The starting design was a helical minibinder of 90 residues, set against muconolactone delta-isomerase from Mycetohabitans mainly through its second and fourth helices.

Target sequence: MQFLALSRLRTDRYSDEDFAPLLEDEAQRARTLYIEGSVRQIWYRGDKRGACSILEADSEPAARAMIESLPLVKAGMLELEHLVPLLPYRGFGPR

Starting design: SEELSPEERRLGEEIAARIRDEQRRQQLLFALDNFEEFPPGRREDIRIFIELASRFPRAPSEKLAAAMELFNATDDPAAFAALVEELFAQ

Computed backbone of the complex, before any changes:
Amino acid sequence: MQFLALSRLRTDRYSDEDFAPLLEDEAQRARTLYIEGSVRQIWYRGDKRGACSILEADSEPAARAMIESLPLVKAGMLELEHLVPLLPYRGFGPR
Amino acid sequence: SEELSPEERRLGEEIAARIRDEQRRQQLLFALDNFEEFPPGRREDIRIFIELASRFPRAPSEKLAAAMELFNATDDPAAFAALVEELFAQ
């Protein structure tokens, strides 16, 4: 089952100096999730500082746990704004 | 085997150089660098991609990038192999 995850850096409370020590650990965790097939795609957002990702998980709690395992999320510096389960588009199938 | 041969690695790097899309190129290079970390089915997909892209040296950058999108979308090696071969044969 796939999920859309949208997150934002909490730039209202933290600065680049605060993020910097965690950035390599963050990237390493994301790379591990990609290798495992848990993260199918990930991008930086173009509308604000943060990330957009497609997650593969068996449930919404499992998908949430993946995001909450990220070092910046654990530190309270990255906030998960939306976690949306994705369903098949009905318009490709029979009525 | 569980490791890419030096030849497979060299071919994979040549294929990556043919991909203009930066993210897809970097994802292929990442897969080559971390080949041993992937599950067996994913390692098989990476080998299949290298083999097929080598057999189709005229496949354009767009099709190579699309094959990486298929890699990102599926875990089924048999389906992956069939789809990529069809894609490159067009």

The binder's Gln27, Phe30, Glu37 and Phe38 covered a target helix bearing Arg31, Tyr34 and Ile35. Along a target strand, binder Gln23 hydrogen-bonded to the Ile42 backbone and binder Arg24 to Gln41. Binder Asn72 touched the target's Tyr34 and Gln41, while target Arg40 formed a salt bridge with binder Asp75 and lay near binder Arg42. All structures and effects on binding described here were computed from predicted models, not measured.

## Position 69

Glu69→Gln, in the binder's fourth helix, left computed binding about the same. The glutamate had only grazed target Gln41, and the glutamine made no lasting contact, so the charge seemed to matter little here. The starting design was retained.

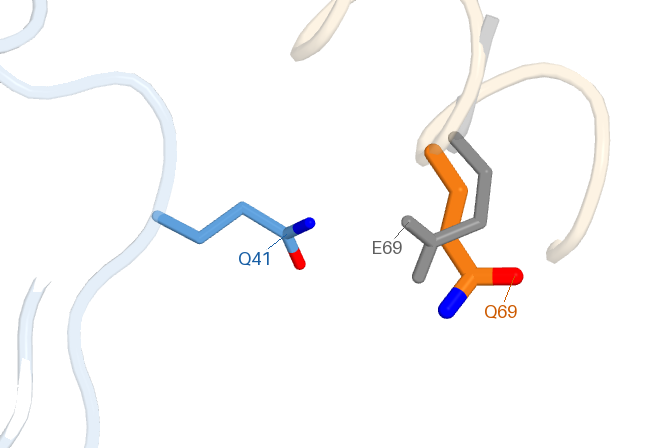
Glu69→Gln near Gln41, with the old side chain in gray, the new one in orange and the target in blue. Dashes in these pictures mark polar contacts in a single prediction; only those that persist from model to model count as bonds in the text.

## Position 73

With Ala73→Trp, also in the fourth helix, computed binding went up sharply. Alanine had made no steady contact, whereas tryptophan lay against the target's Gln2, Arg40 and Ile54, its broad ring probably covering strand surface that a methyl group could not reach. The hydrogen bond to target Gln41 passed from binder Arg24 to Gln23, and binder Asn72 stopped packing on Gln41. This became the best design so far.

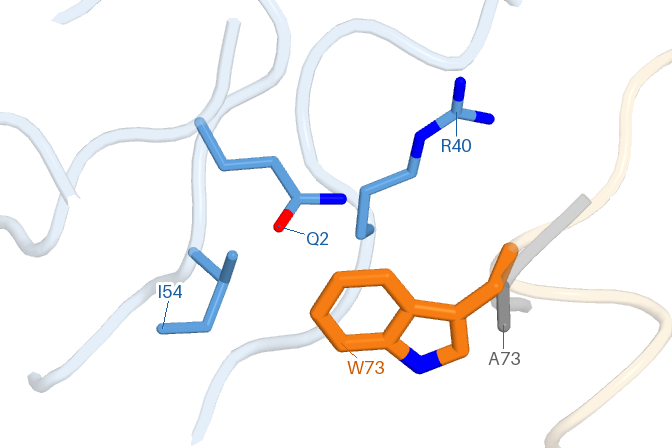
Ala73→Trp with target Gln2, Arg40 and Ile54.

## Positions 30, 37 and 69

A variant combining Phe30→Met, Glu37→Pro and Glu69→Leu ranked far lower and was dropped. It had no reliable pose. Beforehand, the phenylalanine and Glu37 had rested on the target helix, and Glu69 had come to hydrogen-bond with target Gln41. Proline can disturb a helix and leucine cannot make that bond, but no single replacement could be blamed.

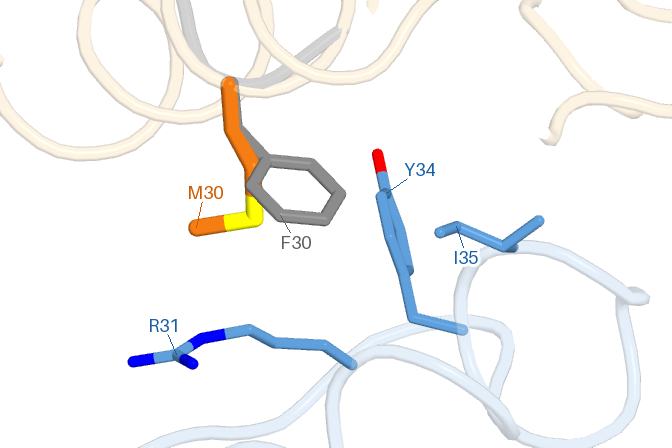
Phe30→Met, laid onto the earlier design's pose, with target Arg31, Tyr34 and Ile35.

## Position 37

The modelled interface improved with Glu37→Arg, in the binder's second helix. Arginine preserved the packing on target Ile35 and added a hydrogen bond to target Thr32. Its long stem and polar tip appear to suit a spot where nonpolar and polar residues meet. Arg37 was carried forward alongside Trp73.

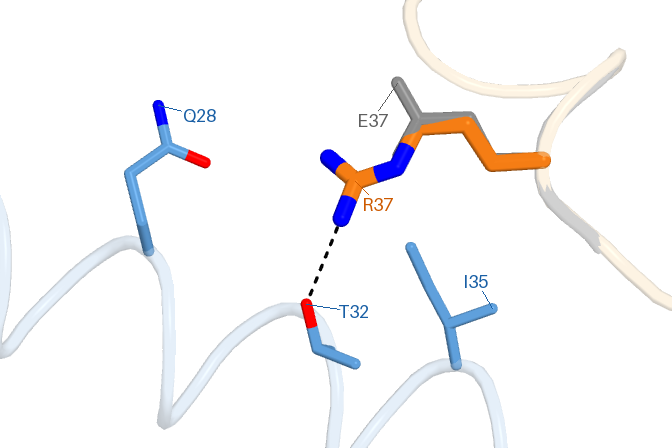
Glu37→Arg with target Gln28, Thr32 and Ile35.

## Position 39

Pro39→Lys ranked lower and was not kept. The proline had brushed target Ile35 and the lysine made no persistent contact, although binder Gln27 gained packing on target Tyr34. Proline's rigidity may have helped shape the loop that carries binder Phe38.

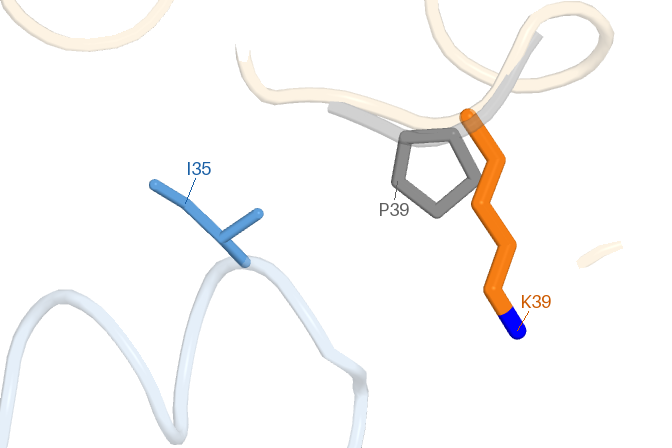
Pro39→Lys near target Ile35.

## Position 38

Computed binding fell steeply with Phe38→Ile. The loop phenylalanine had leaned on target Ile35, and without it no dependable pose emerged. Isoleucine is also hydrophobic, but a shorter, branched side chain may not substitute for a flat ring. Phe38 stayed.

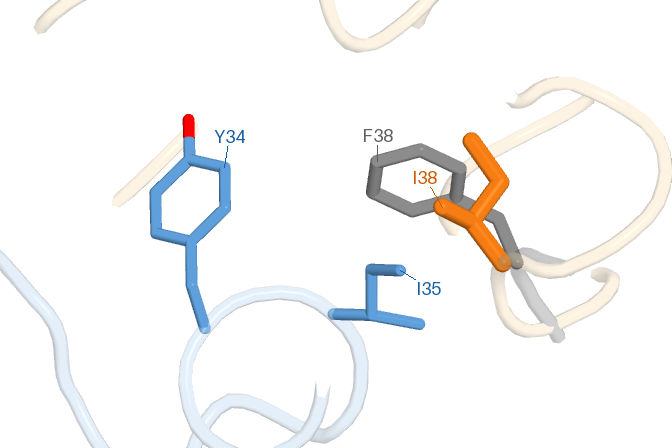
Phe38→Ile, laid onto the earlier design's pose, with target Tyr34 and Ile35.

## Position 23

Gln23→Ile, in the second helix, made the modelled interface deteriorate badly. Glutamine had hydrogen-bonded to target Gln41 and the backbone of target Ile42. Isoleucine, with no polar group to offer, merely skimmed the target's Gln41 and Trp43, and binder Asn72 lost its packing on target Tyr34. The strand seems to need a hydrogen-bonding partner here, and glutamine remained.

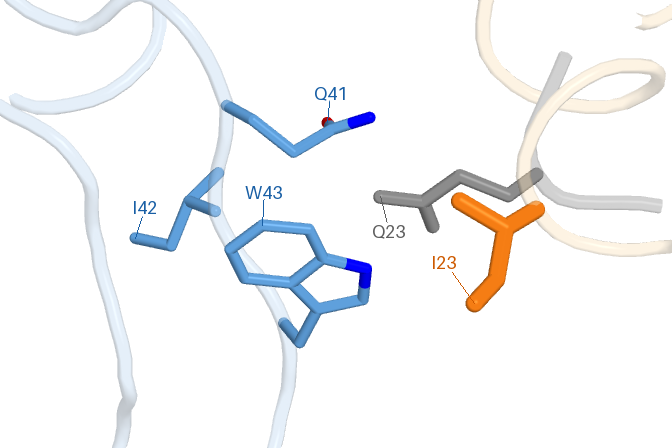
Gln23→Ile with target Gln41, Ile42 and Trp43.

## Positions 9, 29 and 83

Together, Arg9→Leu, Leu29→Glu and Leu83→Arg ranked much lower and were discarded. These positions, in the first, second and fifth helices, had no steady target contact before or after, yet the pose shifted. Direct contacts do not explain this, though charging two leucine positions might have unsettled the binder's own fold.

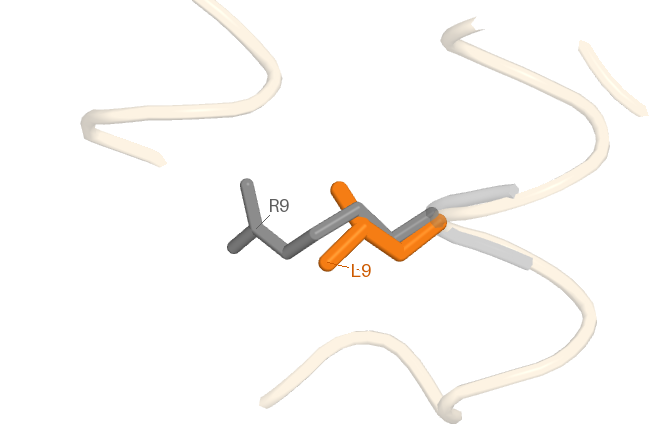
Arg9→Leu, with the old binder laid onto the new pose and no target residue close enough to draw.

## Positions 24, 37 and 71

Computed binding dropped a long way under Arg24→Ile, Arg37→Leu and Phe71→Val, and none was adopted. Binder position 24 still only grazed target Gln41, and position 71 lost a faint touch on target Tyr34. Leu37 packed on target Ile35 but could not bond to Thr32. Binder Gln27 and Phe38 gained packing on Tyr34, but target Arg40 lost its salt bridge to binder Asp75 and had binder Arg42 close by. The lost polar contacts plausibly contributed, although the replacements could not be separated.

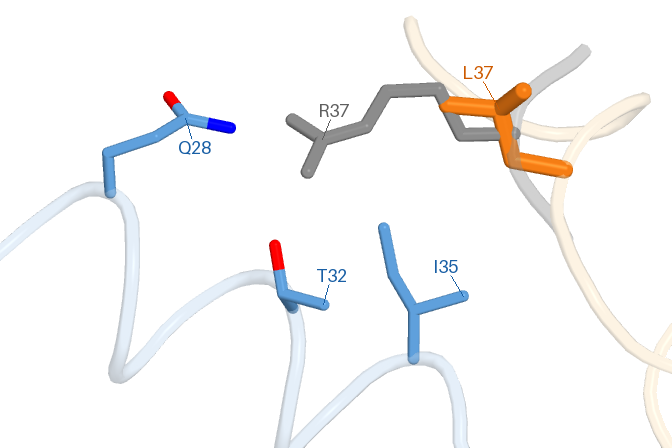
Arg37→Leu with target Gln28, Thr32 and Ile35.

## Positions 38, 39 and 69

The variant with Phe38→Tyr, Pro39→Ser and Glu69→Tyr ranked lower, leaving the best design so far unchanged. Tyr38 maintained the ring's packing on target Ile35, but Ser39 lost proline's light contact there and Tyr69 gave up the hydrogen bond to target Gln41. Binder Arg24 took over from Gln23 in bonding to Gln41, and binder Gln27 gained packing on target Tyr34. Which replacement cost most was unclear.

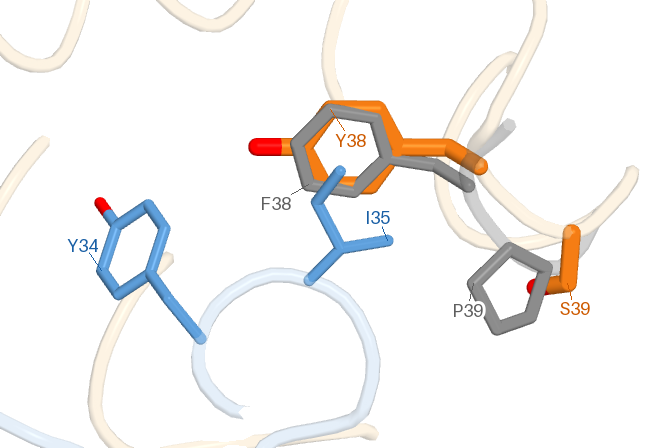
Phe38→Tyr and Pro39→Ser with target Tyr34 and Ile35.

## Position 30

On its own, Phe30→Met ranked about level and was not taken up. Methionine covered the same target residues, Arg31, Tyr34 and Ile35, while binder Gln27 gained packing on Tyr34 and binder Asn34 on Ile35. A ring was apparently unnecessary here, which suggests that the earlier variant containing Met30 suffered from its other replacements or their combination.

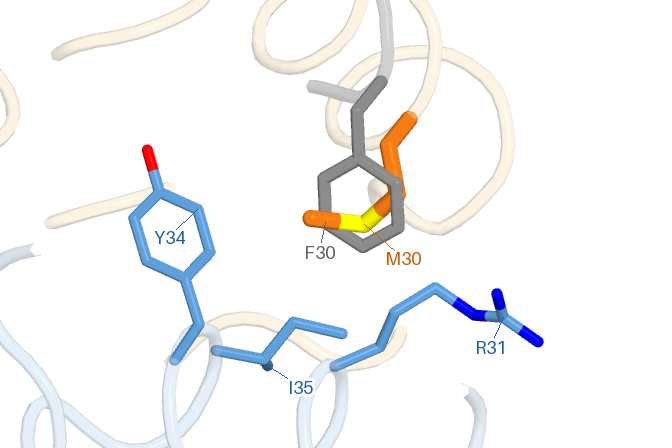
Phe30→Met with target Arg31, Tyr34 and Ile35.

## Positions 30, 45 and 51

Phe30→Leu, Asp45→Gln and Glu51→Ala raised computed binding, and all were carried forward. Leucine packed on the target's Arg31 and Tyr34 but no longer on Ile35, which binder Asn34 now met. Binder Gln27 gained packing on Tyr34, and binder Arg42 sat near target Arg40. The other two replacements removed negative charges from the third helix without steadily touching the target. Repacking or altered charge could have helped, so the gain belongs to the set.

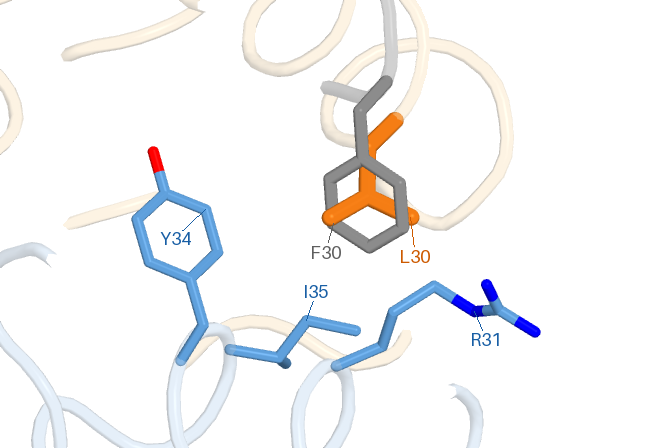
Phe30→Leu with target Arg31, Tyr34 and Ile35.

## Position 73

Trp73→Asp sent computed binding far down. Tryptophan had been lying on the target's Arg40 and Ile54, and with aspartate the complex had no trustworthy pose. An acid might seem a natural partner for Arg40, but both this result and the one with alanine suggest that broad packing matters more. Trp73 was retained.

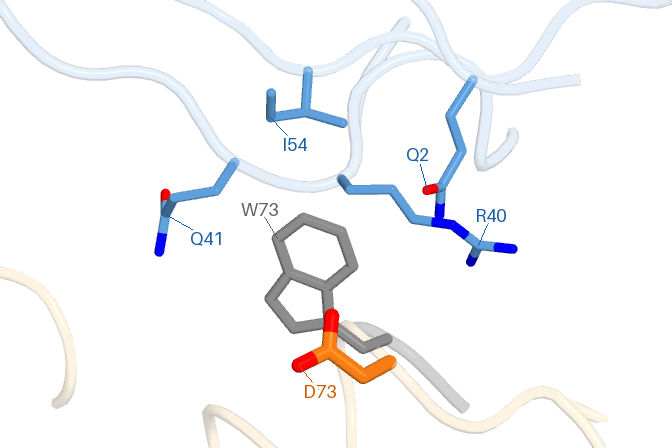
Trp73→Asp, laid onto the earlier design's pose, with target Gln2, Arg40, Gln41 and Ile54.

## Position 38

The variant carrying Phe38→His ranked far lower and was set aside. Phenylalanine's packing on target Ile35 gave way to an uncertain pose. Histidine is aromatic too, but its smaller, more polar ring is probably a poor match for isoleucine.

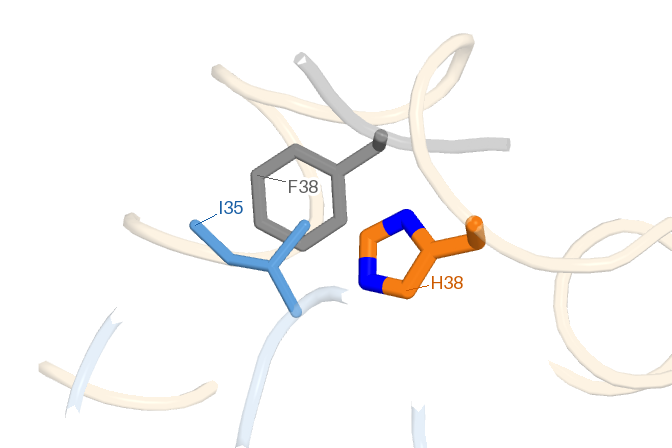
Phe38→His near target Ile35.

## Position 42

With Arg42→Met, in the third helix, the modelled interface deteriorated severely. The replacement removed a positive charge near target Arg40, which might have eased repulsion, yet no convincing pose remained. The contacts do not account for this; the arginine, which stayed, may support the binder's own structure.

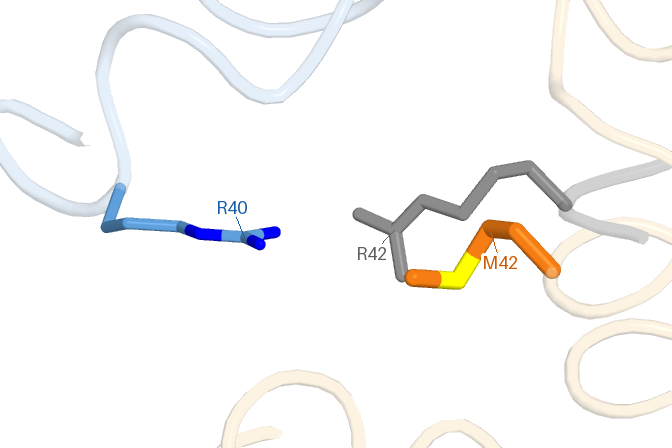
Arg42→Met near target Arg40.

## Position 38

Phe38→Leu also ranked far below the best design so far and was not kept. As with isoleucine and histidine, no reliable pose survived the loss of the ring that packed on target Ile35. Only tyrosine had preserved that contact, suggesting a need for a large aromatic side chain.

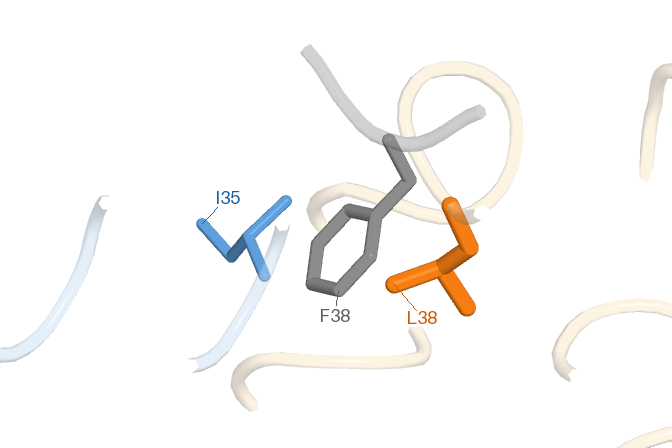
Phe38→Leu near target Ile35.

## Position 27

Computed binding went down heavily with Gln27→Asn, so glutamine stayed in the second helix. Both side chains packed on target Tyr34 and hydrogen-bonded to target Gln41. Elsewhere, binder Leu30 gained contact with target Ile35, but binder Glu69 lost its bond to Gln41 and binder Asn72 its backbone hydrogen bond with target Arg40. The shorter side chain may have held its own contacts at the fourth helix's expense.

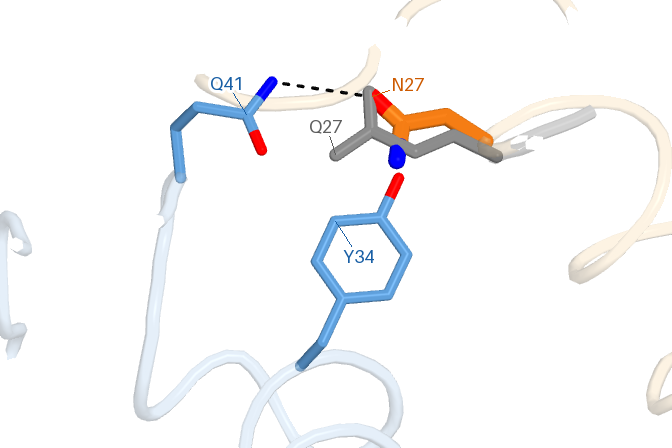
Gln27→Asn with target Tyr34 and Gln41.

## The final design and the target's preferences

The best design overall carried Phe30→Leu, Glu37→Arg, Asp45→Gln, Glu51→Ala and Ala73→Trp. It ranked far higher than the start, with a confidently predicted interface.

Final design: SEELSPEERRLGEEIAARIRDEQRRQQLLLALDNFERFPPGRREQIRIFIALASRFPRAPSEKLAAAMELFNWTDDPAAFAALVEELFAQ

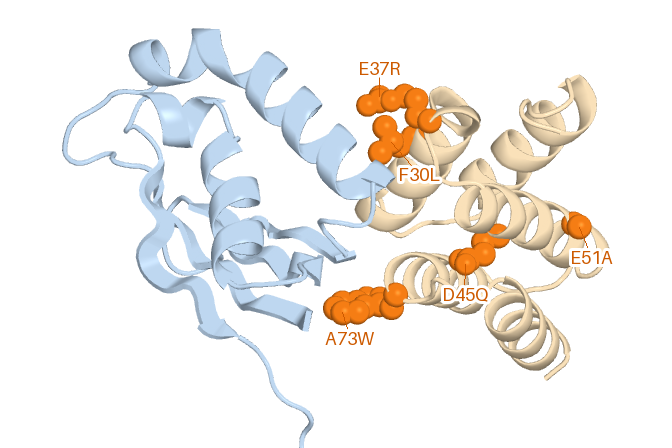
The final complex, with the target in pale blue, the binder in pale orange and side chains that differ from the start as orange spheres.

On the target's strands, the predictions favor a broad ring at binder position 73, where tryptophan covered Arg40 and Ile54. They also favor polar partners for target Gln41 and the Ile42 backbone, supplied by binder Gln23 and Gln27 with support from Glu69. Binder Asn72 and Asp75 completed this network at the target's Tyr34 and Arg40, though neither was varied.

On the target's helix, they favor binder Phe38 against Ile35, Arg37 reaching Thr32, and a hydrophobic side chain at position 30, not necessarily aromatic, over Arg31 and Tyr34. They argue against a small or acidic residue at binder position 73, a smaller one at 38, a nonpolar one at 23 and a shorter one at 27. Binder Pro39 and Arg42 also appear worth preserving, however unpromising their direct contacts looked.